The target, a STAS/SEC14 domain-containing protein from Pseudomonadota: MACELVWEPEGVLSKFSGRISGTEFLDTVARIQSDARYDDARYVIHDLSAVATDEISDAVLTELSILHFGACASCPNCRVVFVTTDAALSERVERILMAPKMKSYDVEIRPTVVEARDWLDTQPQLLRLSDVMGFWSR

The starting design, a 69-residue minibinder: SEDDADARRALYEELLERALVIFRARFRRRRRRYGPELFNEATEEEMEAALEDFTEVVLDFIEEEAAAQ

Computed backbone of the complex, before any changes:
């Protein structure tokens, strides 16, 4: 498994490549959520566009929904974007994470990182965070 | 199978425990960084109550997933 974490001022980009097991993916998410930089994060972008084979099953995504629920309880102003063109993975993410049984993060799927960032930039909270820095100066 | 369901339940319970550790660590970091006044929406009692509610929700989910198998 190859994964590079790119921590950014307001979020994190996780870039995966090669063959990714469910355990490796879940461990990466847990490490992101455990990092002190996550405490103020507004997004996570999981870039899976260079993944040749994934073992991100229904069971793995269900397990991820537990981690999302826990993280959302203490860090609720975050959004998650999966970057992939894999239709089967997209269907599983839509079914399990985009209509979760437990209150959780907004999850989105886009085909490229550029489109993921575009979606994030158009969300009111991300745009308003950038714009409300003067709000706090009151 | 029941063995598979038991293994999945144990895994979900381990994930719950990991999530609780992360939650508690984040609470402590935020109190150090921002202080009680700025982070006053969660006292220690409120944090523990939130963790109990979170735990109950996850345990109910685990039971639903076990029943679905």
């Amino acid at each position: 498994m190859a994964c590079e974490l790119v921590w950014e001022p307001e979020g994190v980009l996780s870039k995966f490549s090669g063959r990714i097991s469910g355990t490796e993916f879940l461990d990466t998410v847990a490490r992101i959520q455990s990092d002190a930089r996550y405490d103020d994060a507004r997004y996570v972008i999981h870039d899976l566009s260079a993944v040749a084979t994934d073992e991100i099953s229904d069971a793995v995504l269900t397990e991820l929904s537990i981690l999302h629920f826990g993280a959302c309880a203490s860090c609720p102003n975050c959004r998650v974007v999966f970057v992939t063109t894999d239709a089967a993975l997209s269907e599983r993410v839509e079914r399990i994470l985009m209509a979760p049984k437990m209150k959780s993060y907004d999850v989105e799927i886009r085909p490229t990182v550029v489109e993921a960032r575009d979606w994030l930039d158009t969300q009111p909270q991300l745009l308003r965070l950038s714009d409300v820095m003067g709000f706090w100066s009151r | 199978s029941e063995d598979d369901a038991d293994a999945r339940r144990a895994l979900y319970e381990e994930l719950l425990e990991r999530a609780l550790v992360i939650f508690r660590a984040r609470f402590r970091r935020r109190r150090r960084r921002y202080g009680p006044e700025l982070f006053n929406e969660a006292t220690e009692e409120e944090m523990e109550a939130a963790l109990e509610d979170f735990t109950e929700v996850v345990l109910d989910f685990i039971e639903e997933e076990a029943a679905a198998q």

The site is mostly helical. One target stretch, from A59 to S74, presents I66, L67, F69 and G70, with K101 and M102 in a loop nearby. Another runs from A30 to the acidic pair D39 and D40, and the target's tail, around M133 and W136, lies at the edge. The binder meets this surface with two helices. The structures and outcomes that follow come from a model, so they are plausible predictions that no experiment has checked.

Trial 1 is V58P, and the predicted loss is large. Binder V58, in helix 2, rests against target F69, whereas the proline meets target M102. Contacts made by helix 1 also drop away, including the salt bridge from binder R18 to target D27. Proline cannot donate a backbone hydrogen bond, so it probably distorts helix 2 and unsettles the wider fit.

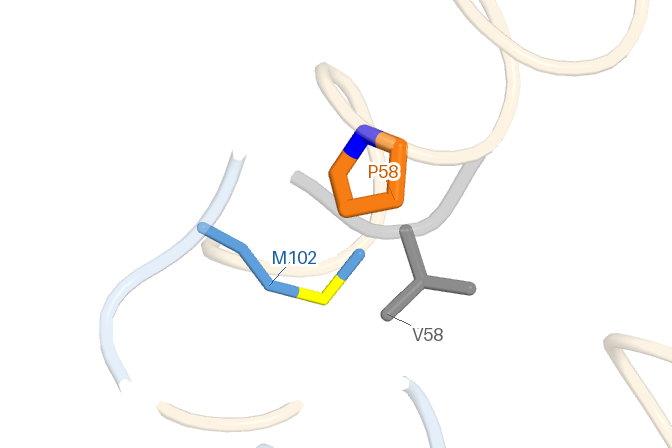
V58P near target M102, with the old binder laid onto the new pose; in close-ups the old side chain is gray, the new one orange and target residues blue. These views use one predicted model apiece and draw its polar contacts as dashes; the text goes by what most predictions agree on, which may be fewer bonds.

In trial 2, F54E+E65D, computed binding goes down. In helix 2, F54 covers target F69 and G70, and E65 forms a salt bridge with target K101. The glutamate at 54 reaches F69 and M102, while the shorter aspartate at 65 finds no lasting partner. The pose shifts, and binder Y12 loses target E63 and I66. Either the charge on a nonpolar patch or the broken salt bridge could be responsible.

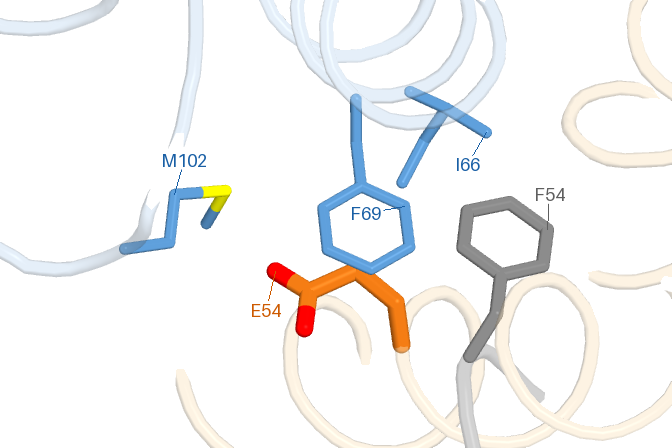
F54E with target I66, F69 and M102, the old binder laid onto the new pose.

Trial 3, Y34F, leaves predicted affinity about where it was. Removing the hydroxyl from this helix 1 residue ends a hydrogen bond to target D40, and the ring only grazes target L129 and S130. That bond seems to be worth little, or is offset by a new contact between binder L38 and target M133.

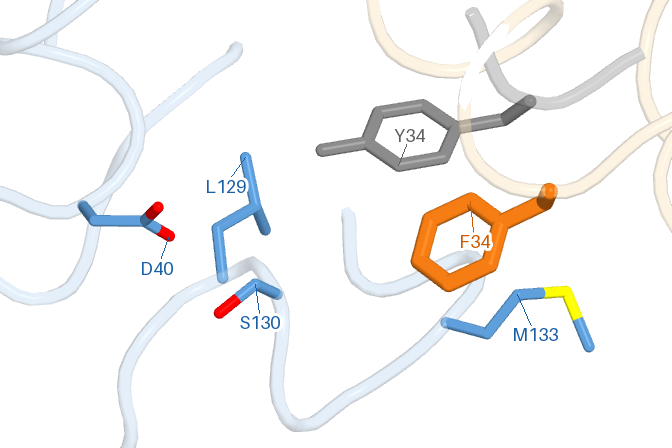
Y34F with target D40, L129, S130 and M133.

With R30I+F54D, trial 4 is expected to be a far weaker binder. R30, in helix 1, hydrogen-bonds to the backbone of target D39 and S74, which an isoleucine side chain cannot do. Aspartate at 54 replaces the ring over target F69 and G70 with a small charge. The model cannot place this binder with confidence, so there are no new contacts to interpret.

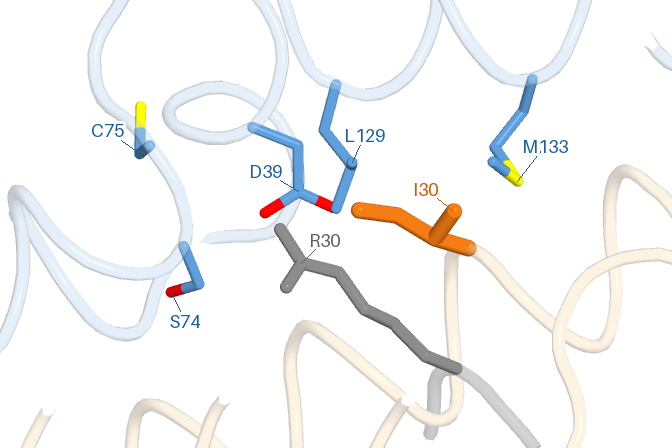
R30I with target D39, S74, C75, L129 and M133.

Trial 5 is F23M, which is predicted to bind more tightly. In helix 1, the phenylalanine lies against target A73 and S74; methionine keeps S74 and trades A73 for G70. Glycine leaves a shallow hollow on a helix surface, and a flexible nonpolar chain may settle there more easily than a rigid ring. This design becomes the running best.

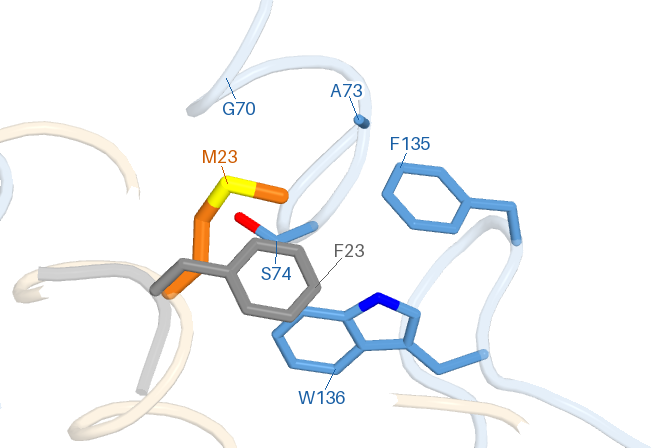
F23M with target G70, A73, S74, F135 and W136.

Trial 6 combines A19W+R26S in helix 1, and computed binding falls sharply. Binder A19 only brushes target L67, and there may be no room for tryptophan. Binder R26 forms a salt bridge with target D39, hydrogen-bonds to S74 and the Q33 backbone, and leans on C75. Serine is too short to span that network. No reliable pose emerges, and either swap could explain why.

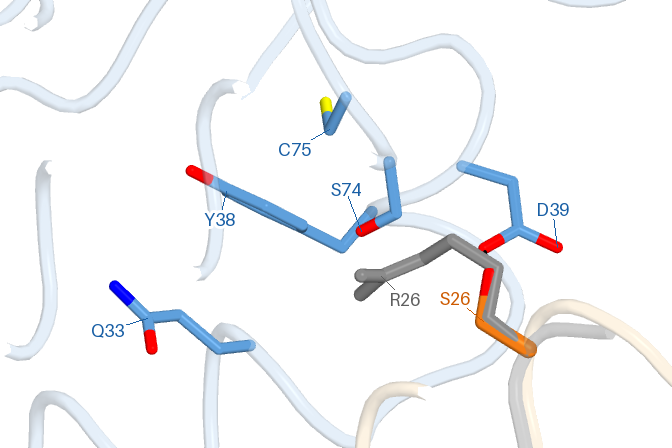
R26S with target Q33, Y38, D39, S74 and C75.

For trial 7, R18T+L38V+E46R, predicted affinity is higher. Threonine at 18 gives up a salt bridge to target D27 and a contact with A30. Binder position 38, in the loop, has no steady partner before or after. In helix 2, E46 lies against target R138, whereas R46 lies against W136, and arginine often pairs well with an aromatic ring. Binder R26 also gains target Y38, and binder F27 gains S74. No swap can be credited alone, and all three enter the running best.

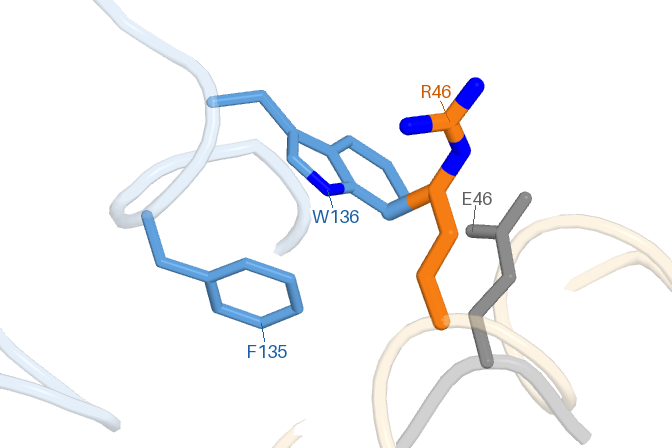
E46R with target F135 and W136, the old binder laid onto the new pose.

Trial 8, R30K+F61T+E64Q, brings a large predicted loss. Lysine at 30 misses the hydrogen bond that arginine makes to the target S74 backbone. F61, in helix 2, sits among target T62, I66, K101 and M102, and threonine holds none of them. Binder position 64 stays clear of the target either way. Emptying the space that F61 fills is a likely cause, though R30K may contribute.

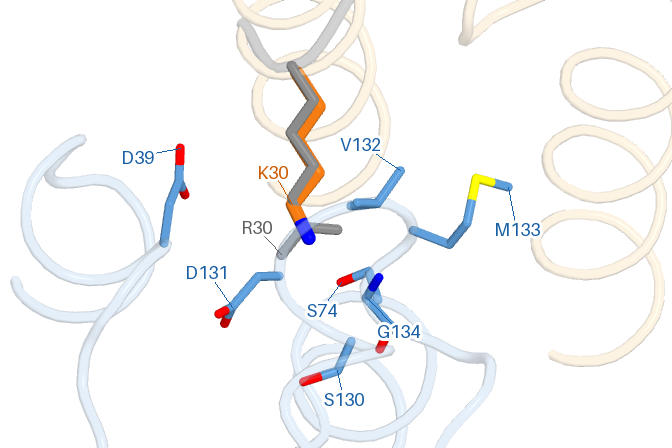
R30K with target D39, S74 and the stretch from S130 to G134.

Trial 9 makes I22L+Y34F and is predicted to bind more weakly. Binder I22, in helix 1, touches target A30 and Q33, while leucine moves over to Q33 and S34. Binder R26 loses its close packing with target Y38 and D39, even as F34 picks up L129, S130 and M133. Since Y34F changed little earlier, I22L is the likelier cause, perhaps because its different branching nudges R26.

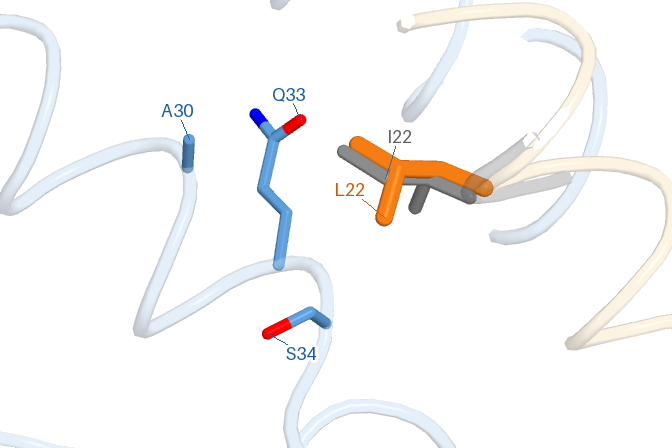
I22L with target A30, Q33 and S34.

Trial 10 applies Y34F alone to the running best, and computed binding holds level. The tyrosine skims target S130, and the phenylalanine rests on V132. Either ring seems acceptable here, which strengthens the case against I22L in the previous trial.

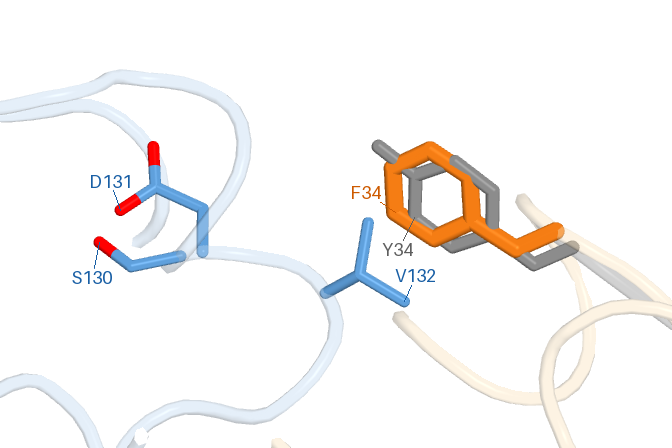
Y34F with target S130, D131 and V132.

In trial 11, A19H+R26Q, predicted affinity is much lower. Histidine at 19 adds contacts with target L67 and G70 and a hydrogen bond to the A71 backbone. Glutamine at 26 keeps the hydrogen bonds to target Q33 and S74, but loses the D39 salt bridge and the packing against Y38 and C75. Arginine's charge and reach may be what counts. However, both trials that remove R26 also enlarge A19, so crowding remains a possible explanation.

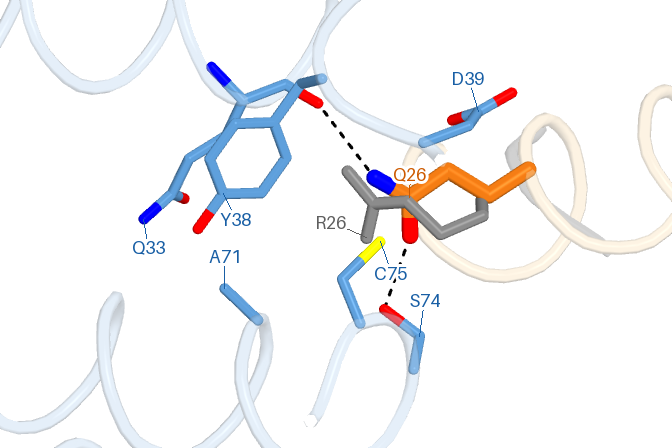
R26Q with target Q33, Y38, D39, A71, S74 and C75.

Trial 12, M47F, gives neither a predicted gain nor a loss. The helix 2 methionine touches target F135, and the phenylalanine finds no steady partner. This contact with the target's tail appears dispensable.

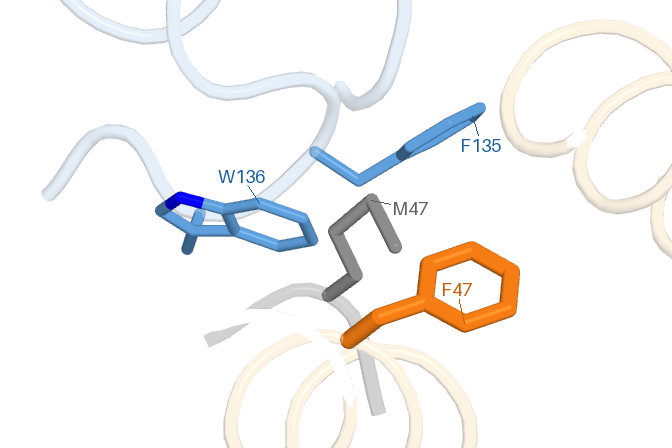
M47F with target F135 and W136.

With Y34D+R46H+D53N in trial 13, computed binding is essentially unchanged. Aspartate at 34 skims target S130 as tyrosine did, histidine at 46 keeps the contact with target W136, and asparagine at 53 just reaches target F69. These edge positions look tolerant, although opposing effects could cancel.

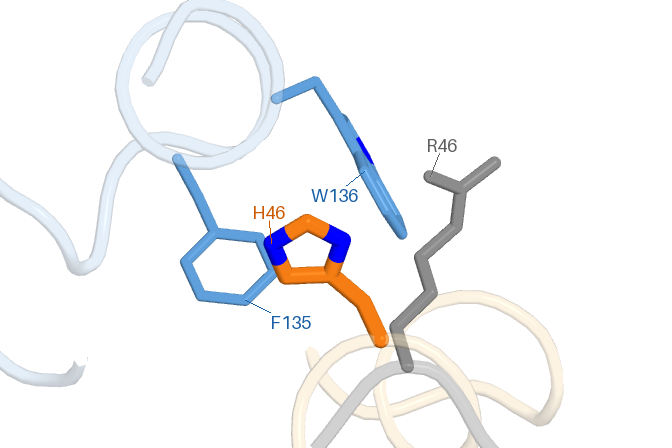
R46H with target F135 and W136.

Trial 14, F27L+R29L, is expected to be a much weaker binder. In helix 1, F27 touches target S74 and F135, and leucine holds neither. Leucine at 29 still meets target A36 but cannot form arginine's salt bridge with D39. Binder R30 takes up a salt bridge to D39, apparently without making up the difference, and binder M23 loses target S74. The lost ring and the lost charge may both matter.

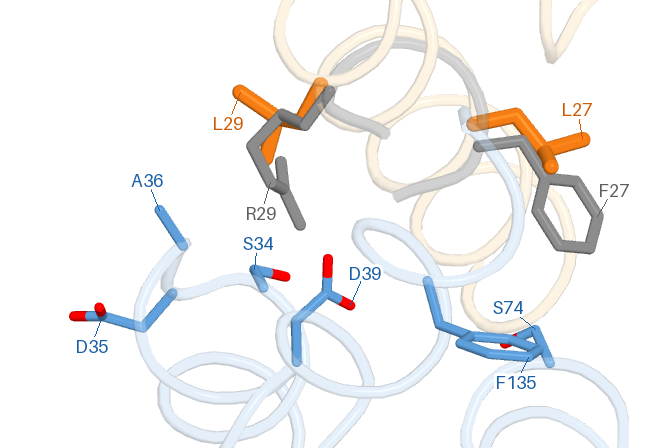
R29L and F27L with target S34, D35, A36, D39, S74 and F135.

Trial 15 is M23H+R46L, and computed binding drops steeply. Histidine at 23 gains a hydrogen bond to target S74 but gives up G70, while leucine at 46 loses target W136. A polar ring may suit the G70 hollow poorly, in keeping with methionine's predicted advantage over phenylalanine. The loss at 46 cannot be separated from it.

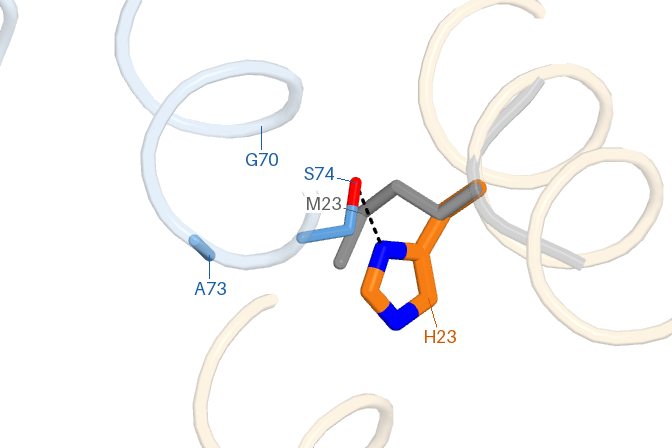
M23H with target G70, A73 and S74.

Trial 16, L15A+Y34F, yields a predicted gain. Binder L15, in helix 1, contacts target E63, I66 and L67. Alanine keeps E63 and I66, binder T18 takes over L67, and binder Y12 extends to target A59. F34 has no steady partner. Because Y34F alone was neutral on this same design, L15A probably drives the gain, perhaps by letting the helix sit closer. Both swaps join the running best.

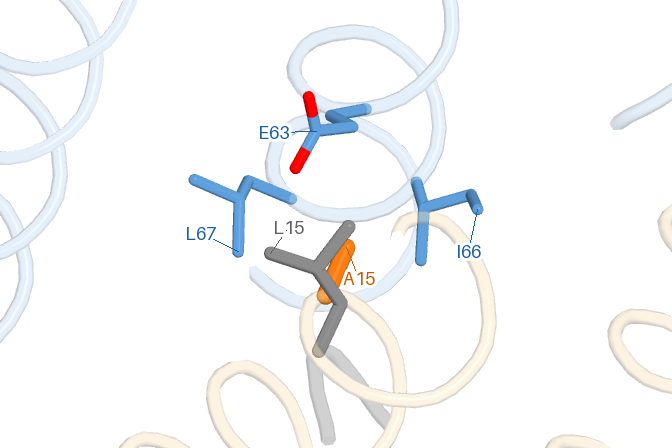
L15A with target E63, I66 and L67.

Trial 17, A50F+F54Y, is predicted to bind about as tightly as the running best. In helix 2, phenylalanine at 50 reaches target A73, where alanine had no partner. Tyrosine at 54 keeps target F69 and G70 and adds a hydrogen bond to the I66 backbone. The contacts do not explain why these additions bring no benefit, and neither swap is kept.

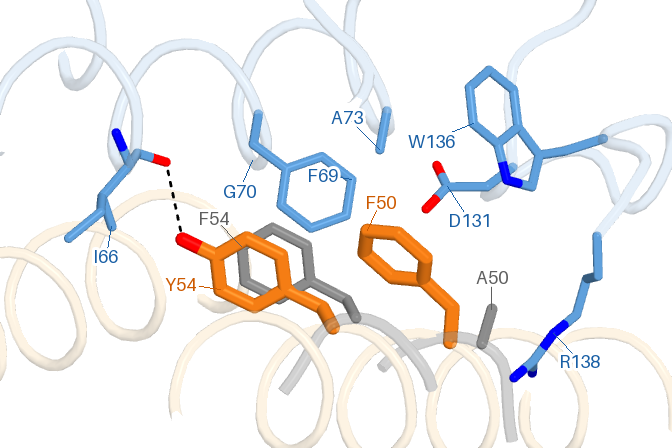
F54Y and A50F with target I66, F69, G70, A73, D131, W136 and R138.

The overall best is the trial 16 design, carrying L15A+R18T+F23M+Y34F+L38V+E46R. Its predicted affinity is far higher than that of the start, and its interface is modelled with confidence.

Its sequence: SEDDADARRALYEEALETALVIMRARFRRRRRRFGPEVFNEATEERMEAALEDFTEVVLDFIEEEAAAQ

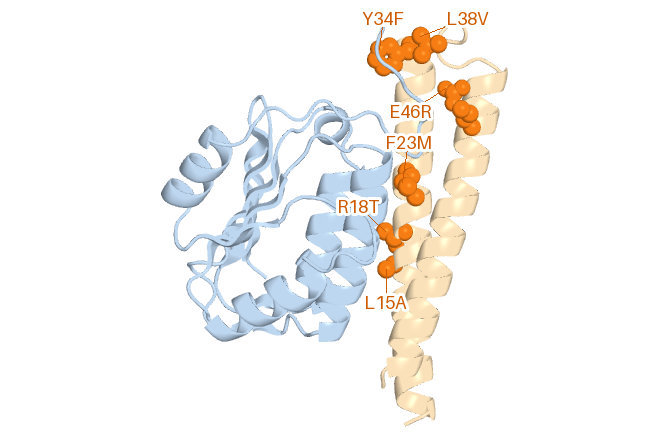
The whole final complex, with the target pale blue, the binder pale orange and the side chains that differ from the start as orange spheres.

The predictions favor a binder that covers the target's I66, F69 and G70 face with well-fitted nonpolar side chains. On the binder, that means an aromatic ring at 54, phenylalanine at 61 reaching target K101 and M102, and valines at 57 and 58, with Y12 lying along the same target helix. Elsewhere, fit seems to matter more than size: methionine is favored at 23, and probably alanine at 15 and isoleucine at 22.

At the acidic end of the site, the predictions favor keeping binder R26, R29 and R30, which engage target D39 and S74, along with neighboring F27; R33 pairs with target D40. Support for these residues and for F61 comes from combined swaps or contacts alone, so their individual worth is uncertain. Binder positions 34 and 47 look forgiving. Proline at 58 is the clearest thing to avoid, and the predictions also lean against an acid at 54, bulk at 19 and histidine at 23. An added hydrogen bond does not by itself signal tighter predicted binding.